A nanobody against a nucleotidyltransferase family protein

The target is a nucleotidyltransferase family protein from Alphaproteobacteria, possibly a single domain of it: MSAPVDIRPQDLHAVWGVLSAALPKDAQVFVFGSRAKGNAKRASDLDLAVDLGRALSRAERILLAEGFEASDLPYRVDVVDLWDVSESFAAIIEGDKVALAKVEVSG

The starting nanobody, numbered sequentially along the chain like the target: QVQLAESGGGLVQPGGSLRLSCSASGGLDNIDAVGWYRQAPGKQRELVASILLRFSGSTNYADSVKGRFTISRDNVEKRVYLEMNNLKPEDTAVYYCNAIVGRSDYWGQGTQVTVSS

Co-folded model of the target and the binder:
């Protein structure tokens, strides 16, 4: 059993609901921070980093913010655009990021 | 504009301990993350430890310092610390505090740590 990300399955489903509505299908999404390290508390923030190969558009940023605000998630979700961060912050994120597991699909 | 000040460096024998301190003008309230970096002569600057202040509060460490160094914040004194234990000659470097505020980076002037018998 792999546990690279500490997120309840129902929460993961809600997160992907927001992400898929806001971002193109080829977006790469990562978790960093405490949930990536497997030592998060229940109320810990979910820290996400997105990589589209380009900066997020204003529309994408709005859809993410509104989608997570409207969600039933029991914690805050912070989204960072990997193409719009300082070099130092990118290095910190790179040190602990883990791919966000998708909801199980056939295959 | 954020101004950073490091302190706590010095000369110490192998196996010794030091605690570095980083303070920020205006305090820590709007700082997203702090990193401690070090640069030894002839080497590139490397990230040693980091703490996510406005995010999950997660800490991370370079493999070379895990178990010996601890990064922490003090909400009362509004400082970030790097507690360094069991110091080795290879830890000798100038140590820099880095603060991330939005898309901006701020750096201190550095503090020298020398580990020598």

Every structure and every effect on binding described here was computed by a prediction model, and none was measured.

Round 1. We began in the nanobody's CDR3 with D105N, which came out behind the starting design in the prediction. The aspartate had made hydrogen bonds to the target's S86 and S88, where a loop leads into a helix. With asparagine, the model could not place the nanobody with confidence. The two side chains are nearly the same shape, so the likely difference was that a charged carboxylate accepts hydrogen bonds more strongly than a neutral amide. We kept the starting design.

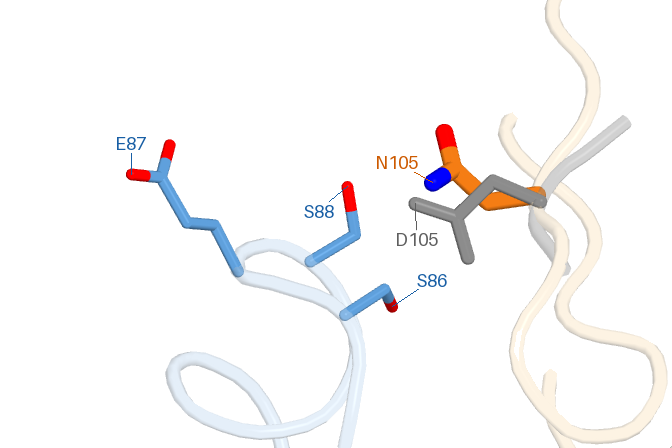
D105N beside the target's S86, E87 and S88, with the old side chain in gray, the new one in orange and the target's residues in blue. Dashes in these pictures mark polar contacts in a single prediction; a bond that most other predictions lack is treated as absent in the text.

Round 2. Staying in CDR3, N98E was predicted to be tolerated. The asparagine had only grazed the target's S88, whereas glutamate, longer by a methylene, reached it with a hydrogen bond. That bond brought no clear gain, perhaps because drawing a charge away from water has a cost of its own. The substitution was not carried forward.

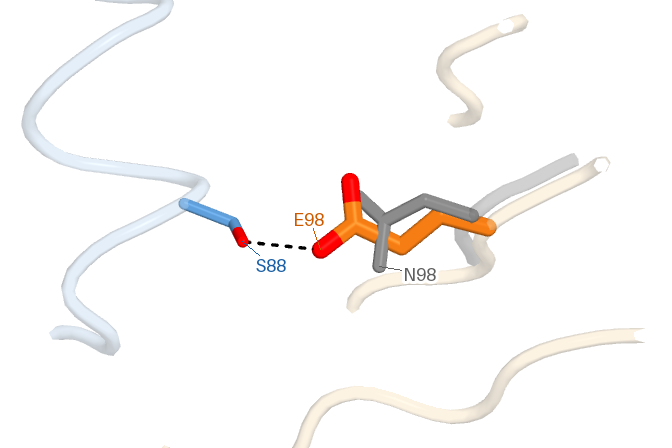
N98E and the target's S88.

Round 3. S58D, in CDR2, came out about level in the prediction. The serine had rested against the target's G33 and S34. Aspartate did the same and added a salt bridge to the target's K37, but it also sat close to the target's D96. Attraction to one neighbor and repulsion from the other may have canceled out, and we stayed with the starting design.

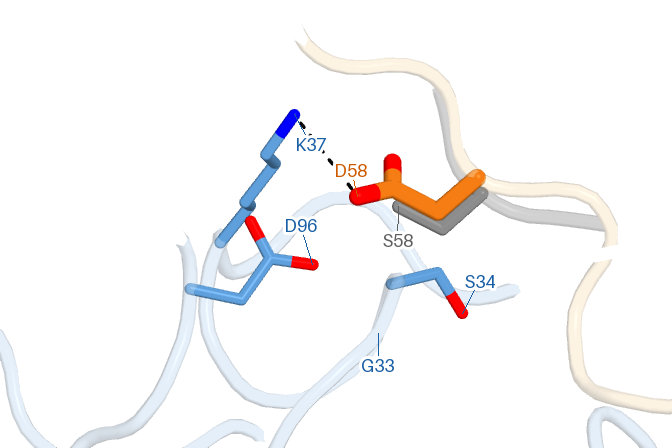
S58D among the target's G33, S34, K37 and D96.

Round 4. In CDR1, A33I was predicted to be strongly advantageous. Alanine had scarcely reached the target's F89 and I92, which form a hydrophobic patch on one face of a helix. Isoleucine packed against both, and elsewhere the nanobody's R103 gained contact with the target's V85. The natural reading is that the larger, branched side chain filled a gap and sheltered a greasy surface from water. This became the best design so far, and the next rounds were built on it.

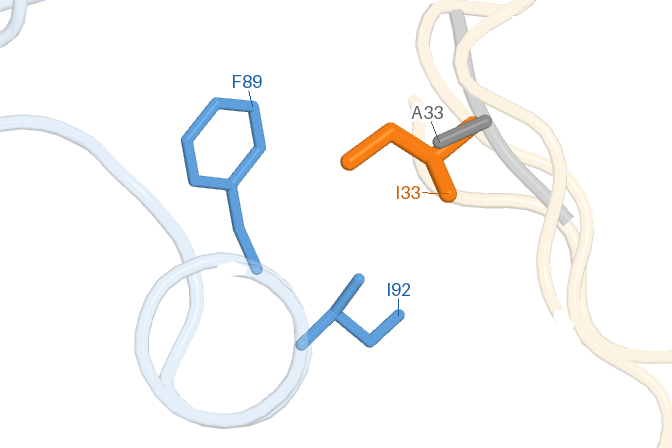
A33I with the target's F89 and I92.

Round 5. F55I, in CDR2, came out far behind the best design so far in the prediction. The phenylalanine had lain against the target's F32, V80 and F89, as well as D47 and D78 on its strands. With isoleucine, no reliable binding arrangement emerged. Being hydrophobic was apparently not enough here, since a shorter, branched side chain cannot cover the same surface as a flat ring. F55 stayed.

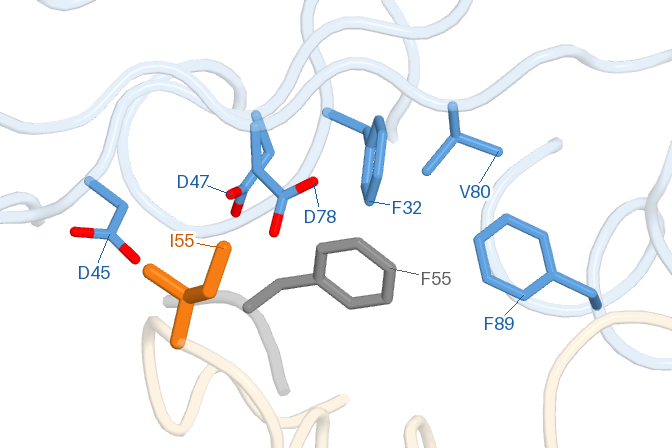
F55I laid onto the earlier design's pose, with the target's F32, D47, D78, V80 and F89.

Round 6. At the neighboring CDR2 position, S56R was predicted to be severely damaging. The serine had formed hydrogen bonds with the target's S34 backbone and with D47, using its own backbone as well for the latter. The arginine variant could not be positioned with any certainty. You might expect arginine to pair well with a nearby aspartate, but it was probably too large for a spot so close to the target's main chain. We set it aside.

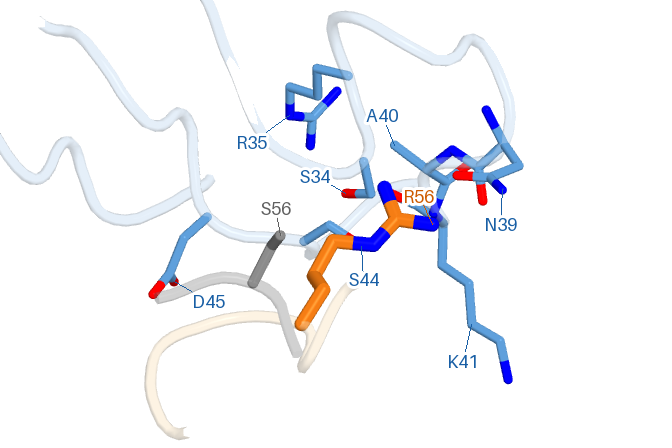
S56R laid onto the earlier design's pose, near the target's S34, R35, S44 and D45.

Round 7. Back in CDR3, R103N came out well behind in the prediction, by a large margin. The arginine had packed along the target's loop at D84 and V85 and made a salt bridge with D84. Asparagine left the model unsure how the proteins would meet. It has neither the positive charge nor the long aliphatic stem, and this substitution could not tell us which mattered more. We kept R103.

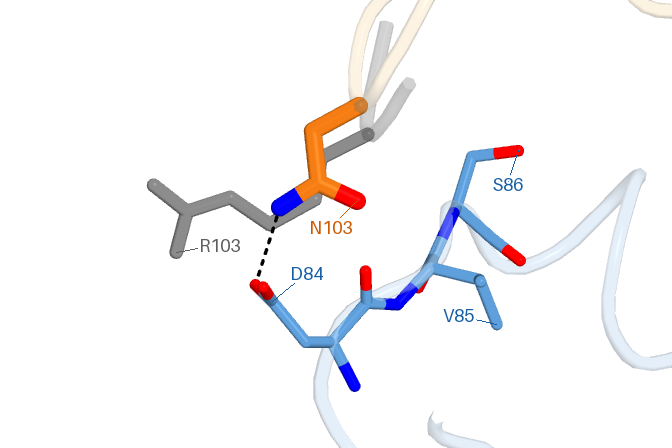
R103N at the target's D84, V85 and S86.

Round 8. We returned to CDR2 with F55S, which was predicted to be highly damaging. Serine touched the target's D45 and D78 and made a hydrogen bond to D47, but gave up the ring's contacts with F32, V80 and F89. The neighbors shifted too: the nanobody's L52 and R54 now leaned on the target's F89, while its S50 lost contact with the target's I92 and its S56 lost the bonds involving backbone atoms. The ring seemed to hold the whole loop in position, and a new polar contact did not make up for it. Phenylalanine remained.

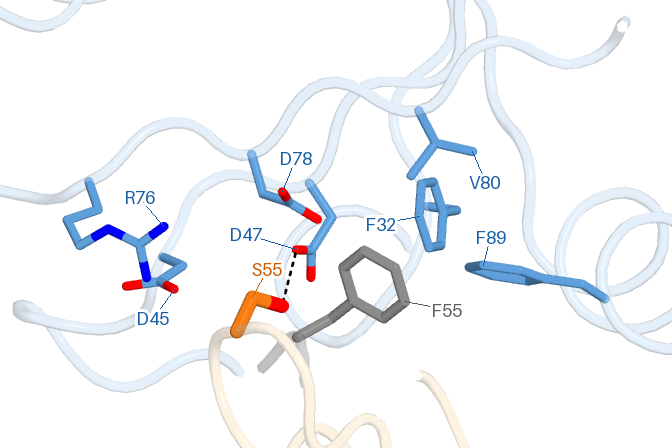
F55S with the target's F32, D45, D47, D78, V80 and F89.

Round 9. R54L, also in CDR2, fell far behind the best design so far in the prediction. In that design the arginine formed a salt bridge with D78, on a strand of the target. The leucine variant yielded no trustworthy model of the complex. Leucine has nothing to offer a carboxylate, so the lost charge pairing was the likely cause, and the arginine was retained.

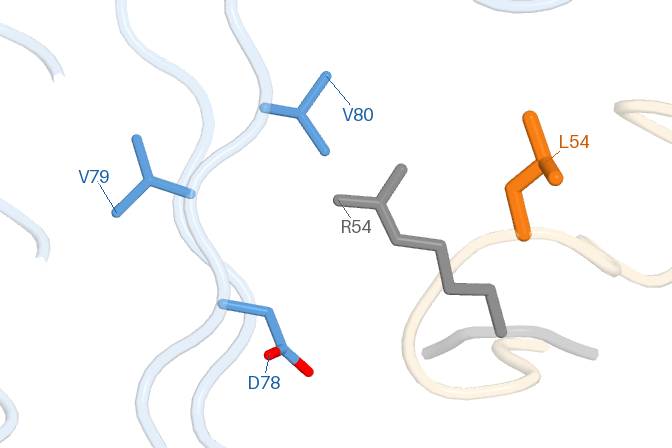
R54L beside the target's D78, V79 and V80.

Round 10. N98E came up again, now with I33 in place, and was again predicted to be tolerated. As before, glutamate turned a glancing contact with the target's S88 into a hydrogen bond. This time the nanobody's D32 also settled against the target's F89. Even together these contacts made no clear difference, so the best design so far was unchanged.

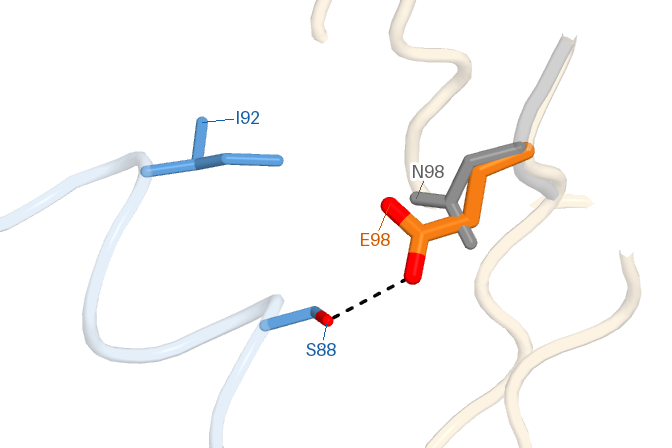
N98E near the target's S88 and I92.

Round 11. The CDR3 substitution G102T was predicted to be roughly neutral. Glycine had only brushed the target's V85 and S86, while the threonine variant showed a hydrogen bond between its backbone and that of S86. Such a bond needs no particular side chain, which may be why threonine added little. The position had room for it, but we continued with glycine.

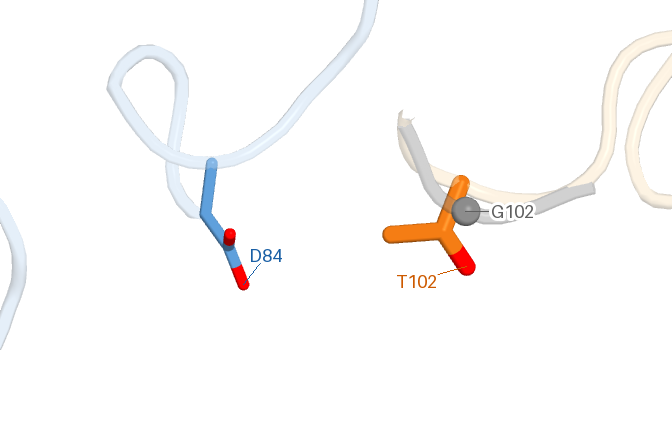
G102T and the target's D84.

Round 12. S56A, in CDR2, came out about even with the best design so far in the prediction. The serine's hydrogen bonds to the target's S34 and D47 disappeared, and alanine made only faint contact with S34. So those bonds, convincing as they looked, appeared to be dispensable. Taken with the arginine result, this suggested that small size mattered more here than the hydroxyl. Alanine was not adopted.

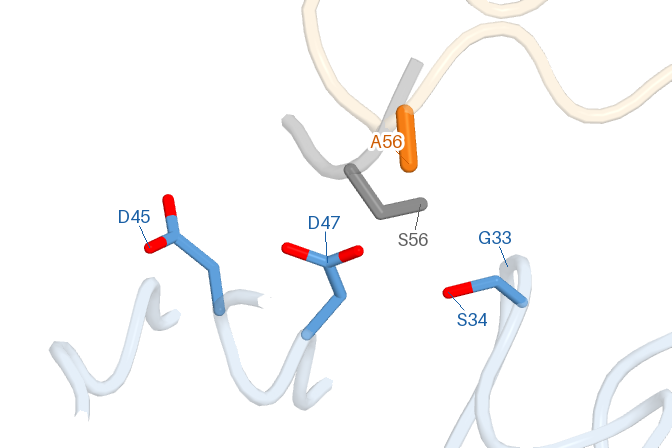
S56A with the target's G33, S34, D45 and D47.

Round 13. In CDR3, I100Y was predicted to be very damaging. Isoleucine had packed against the target's S88 and F89, on the same helix that the nanobody's I33 touched. With tyrosine, the model found no convincing way to dock the nanobody. A long, rigid ring tipped with a hydroxyl probably did not fit a space suited to a compact aliphatic group. We kept I100.

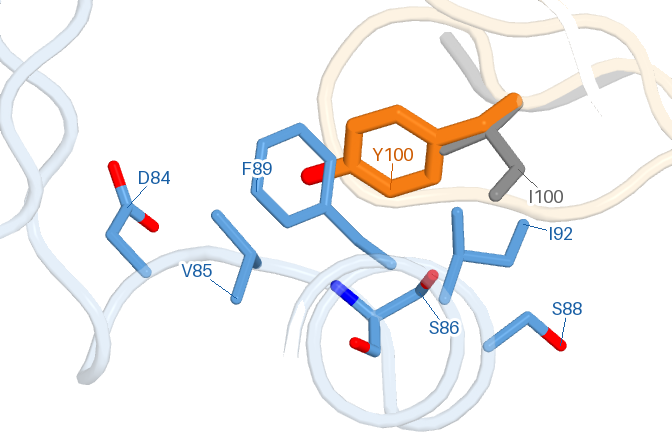
I100Y laid onto the earlier design's pose, near the target's V85, S86, S88, F89 and I92.

Round 14. L52S, in CDR2, came out a long way behind in the prediction. The leucine had packed against the target's F32, a ring that the nanobody's F55 also touched. Once it became serine, the binding arrangement was uncertain. A small polar side chain would presumably leave a hole in this hydrophobic cluster, and might also deprive the CDR2 loop of support. Leucine stayed.

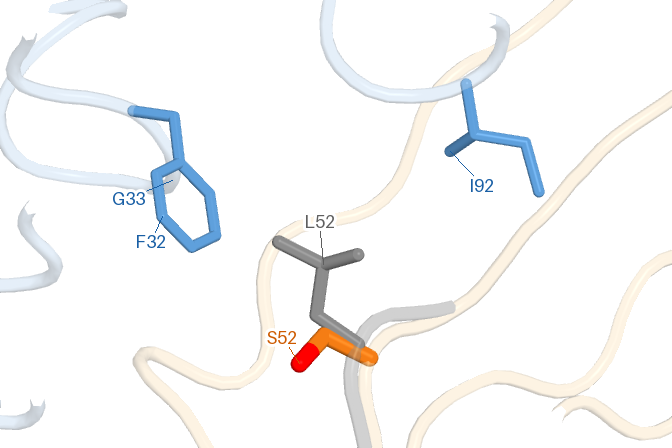
L52S laid onto the earlier design's pose, with the target's F32, G33 and I92.

Round 15. Another substitution in CDR2, F55E, was predicted to be severely damaging. The ring that had spanned the target's F32, D47, D78, V80 and F89 was gone, and the model had little confidence in any placement. Glutamate would put a negative charge near the target's aspartates, which could be an added penalty. But uncharged isoleucine and serine had also fared very poorly, so the simplest shared explanation was the loss of the broad aromatic surface. We held on to F55.

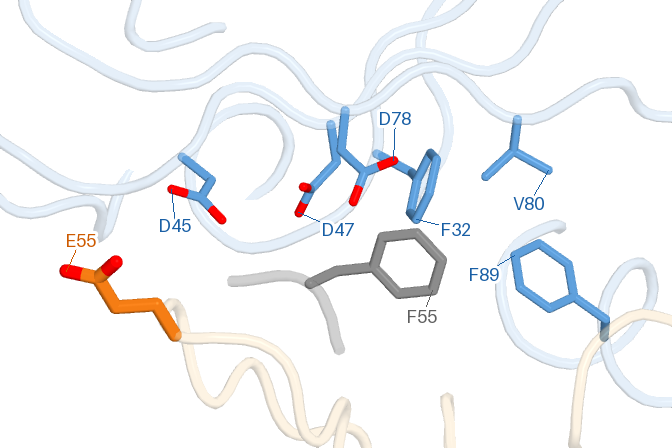
F55E laid onto the earlier design's pose, among the target's F32, D45, D47, D78, V80 and F89.

Round 16. D105N was then repeated in CDR3, this time on the design carrying I33, and came out far behind in the prediction. The aspartate had still been bonded to the target's S86 and S88, and asparagine again left the complex poorly defined. Better packing in CDR1 did not rescue the substitution, which strengthened the inference that these serines favor a carboxylate at this position. D105 was kept.

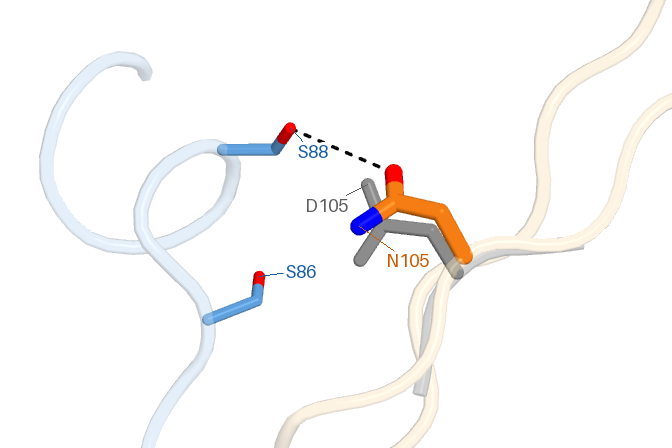
D105N with the target's S86 and S88.

Round 17. S58T, in CDR2, was predicted to be advantageous. Serine had simply packed against the target's G33 and S34. Threonine kept the G33 contact, packed against K37 and made a hydrogen bond to the S34 backbone. Its extra methyl group may have filled space and steadied the hydroxyl, without bringing a charge near the target's D96 as aspartate had. Meanwhile the nanobody's S56 lost its hydrogen bonds to the target's S34 and D47, another sign that they were optional. The design with I33 and T58 became the best design so far.

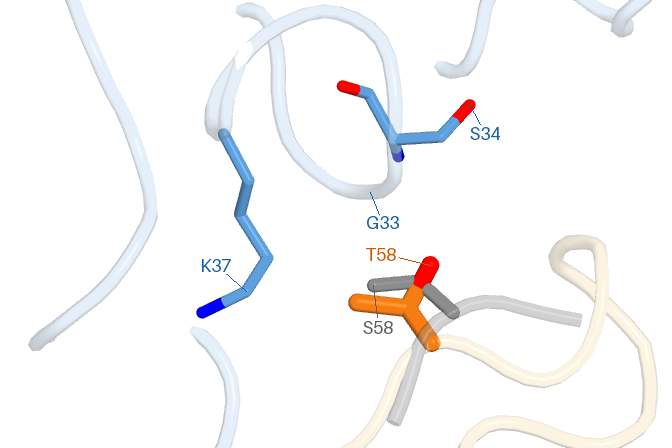
S58T with the target's G33, S34 and K37.

Round 18. In CDR3, N98Q came out ahead of that design in the prediction. Where asparagine had hardly touched the target's S88, glutamine was long enough to make a hydrogen bond. Glutamate had made the same contact without a gain, so the bond alone did not explain the result. A neutral amide may be easier to bury at this spot, although glutamate was never tried alongside T58. We carried Q98 forward in the new best design so far.

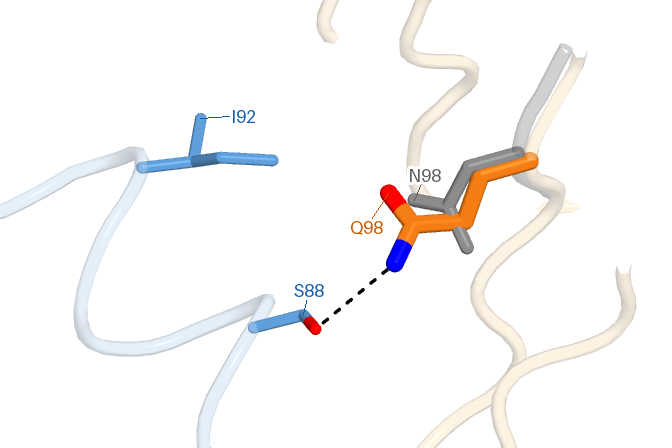
N98Q near the target's S88 and I92.

Round 19. In CDR1, I33W was predicted to be heavily damaging. Isoleucine had fitted against the target's F89 and I92, and with tryptophan the model could no longer settle on a dependable complex. Across the variants here, alanine seemed too small to reach the helix, isoleucine filled the gap, and the indole ring probably overfilled it. We kept I33.

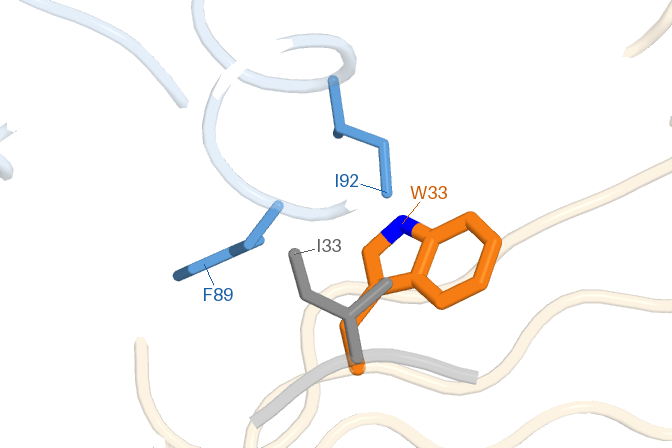
I33W with the target's F89 and I92.

The best design overall was the one from round 18, carrying A33I, S58T and N98Q. It came out far ahead of the starting nanobody in the prediction, and its interface was modeled with confidence.

Its sequence: QVQLAESGGGLVQPGGSLRLSCSASGGLDNIDIVGWYRQAPGKQRELVASILLRFSGTTNYADSVKGRFTISRDNVEKRVYLEMNNLKPEDTAVYYCQAIVGRSDYWGQGTQVTVSS

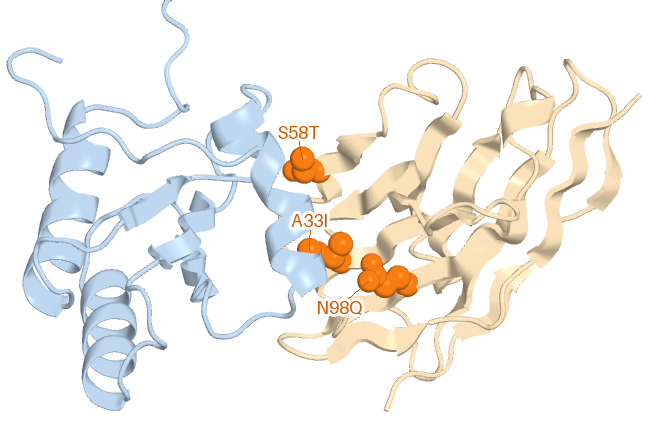
The whole final complex, with the target in pale blue, the nanobody in pale orange and the side chains that differ from the start as orange spheres.

So what did this target want from a binder? Above all, the predictions favored a well-fitted hydrophobic center. The target's helix face at F89 and I92 was best served by medium-sized aliphatic side chains, the nanobody's I33 and I100, with its L47 and S50 also resting on I92. Next to that, the surface around the target's F32 and V80 called for the nanobody's aromatic F55, with L52 beside it against F32.

Around that center, the predictions favored specific polar partners. The nanobody's R54 and R103 paired with the target's D78 and D84, and its D105 carboxylate bonded to the target's S86 and S88. At the nanobody's position 98, neutral glutamine reached the target's S88, and at position 58, threonine fitted against the target's G33, S34 and K37. The framework residue N60 also bonded to the target's K37 and D96, though it was never varied. There was some freedom at the nanobody's positions 56 and 102, which tolerated alanine and threonine, respectively.

The predictions argued against large aromatic rings at the nanobody's positions 33 and 100, against a bulky residue at 56, against giving up the hydrophobic side chains at 52 and 55, and against removing the charges at 54, 103 and 105. New negative charges at 58 and 98 made extra contacts but no predicted gain. What the predictions rewarded was a modest increase in size, without added charge, where a side chain had room to fit the target more closely.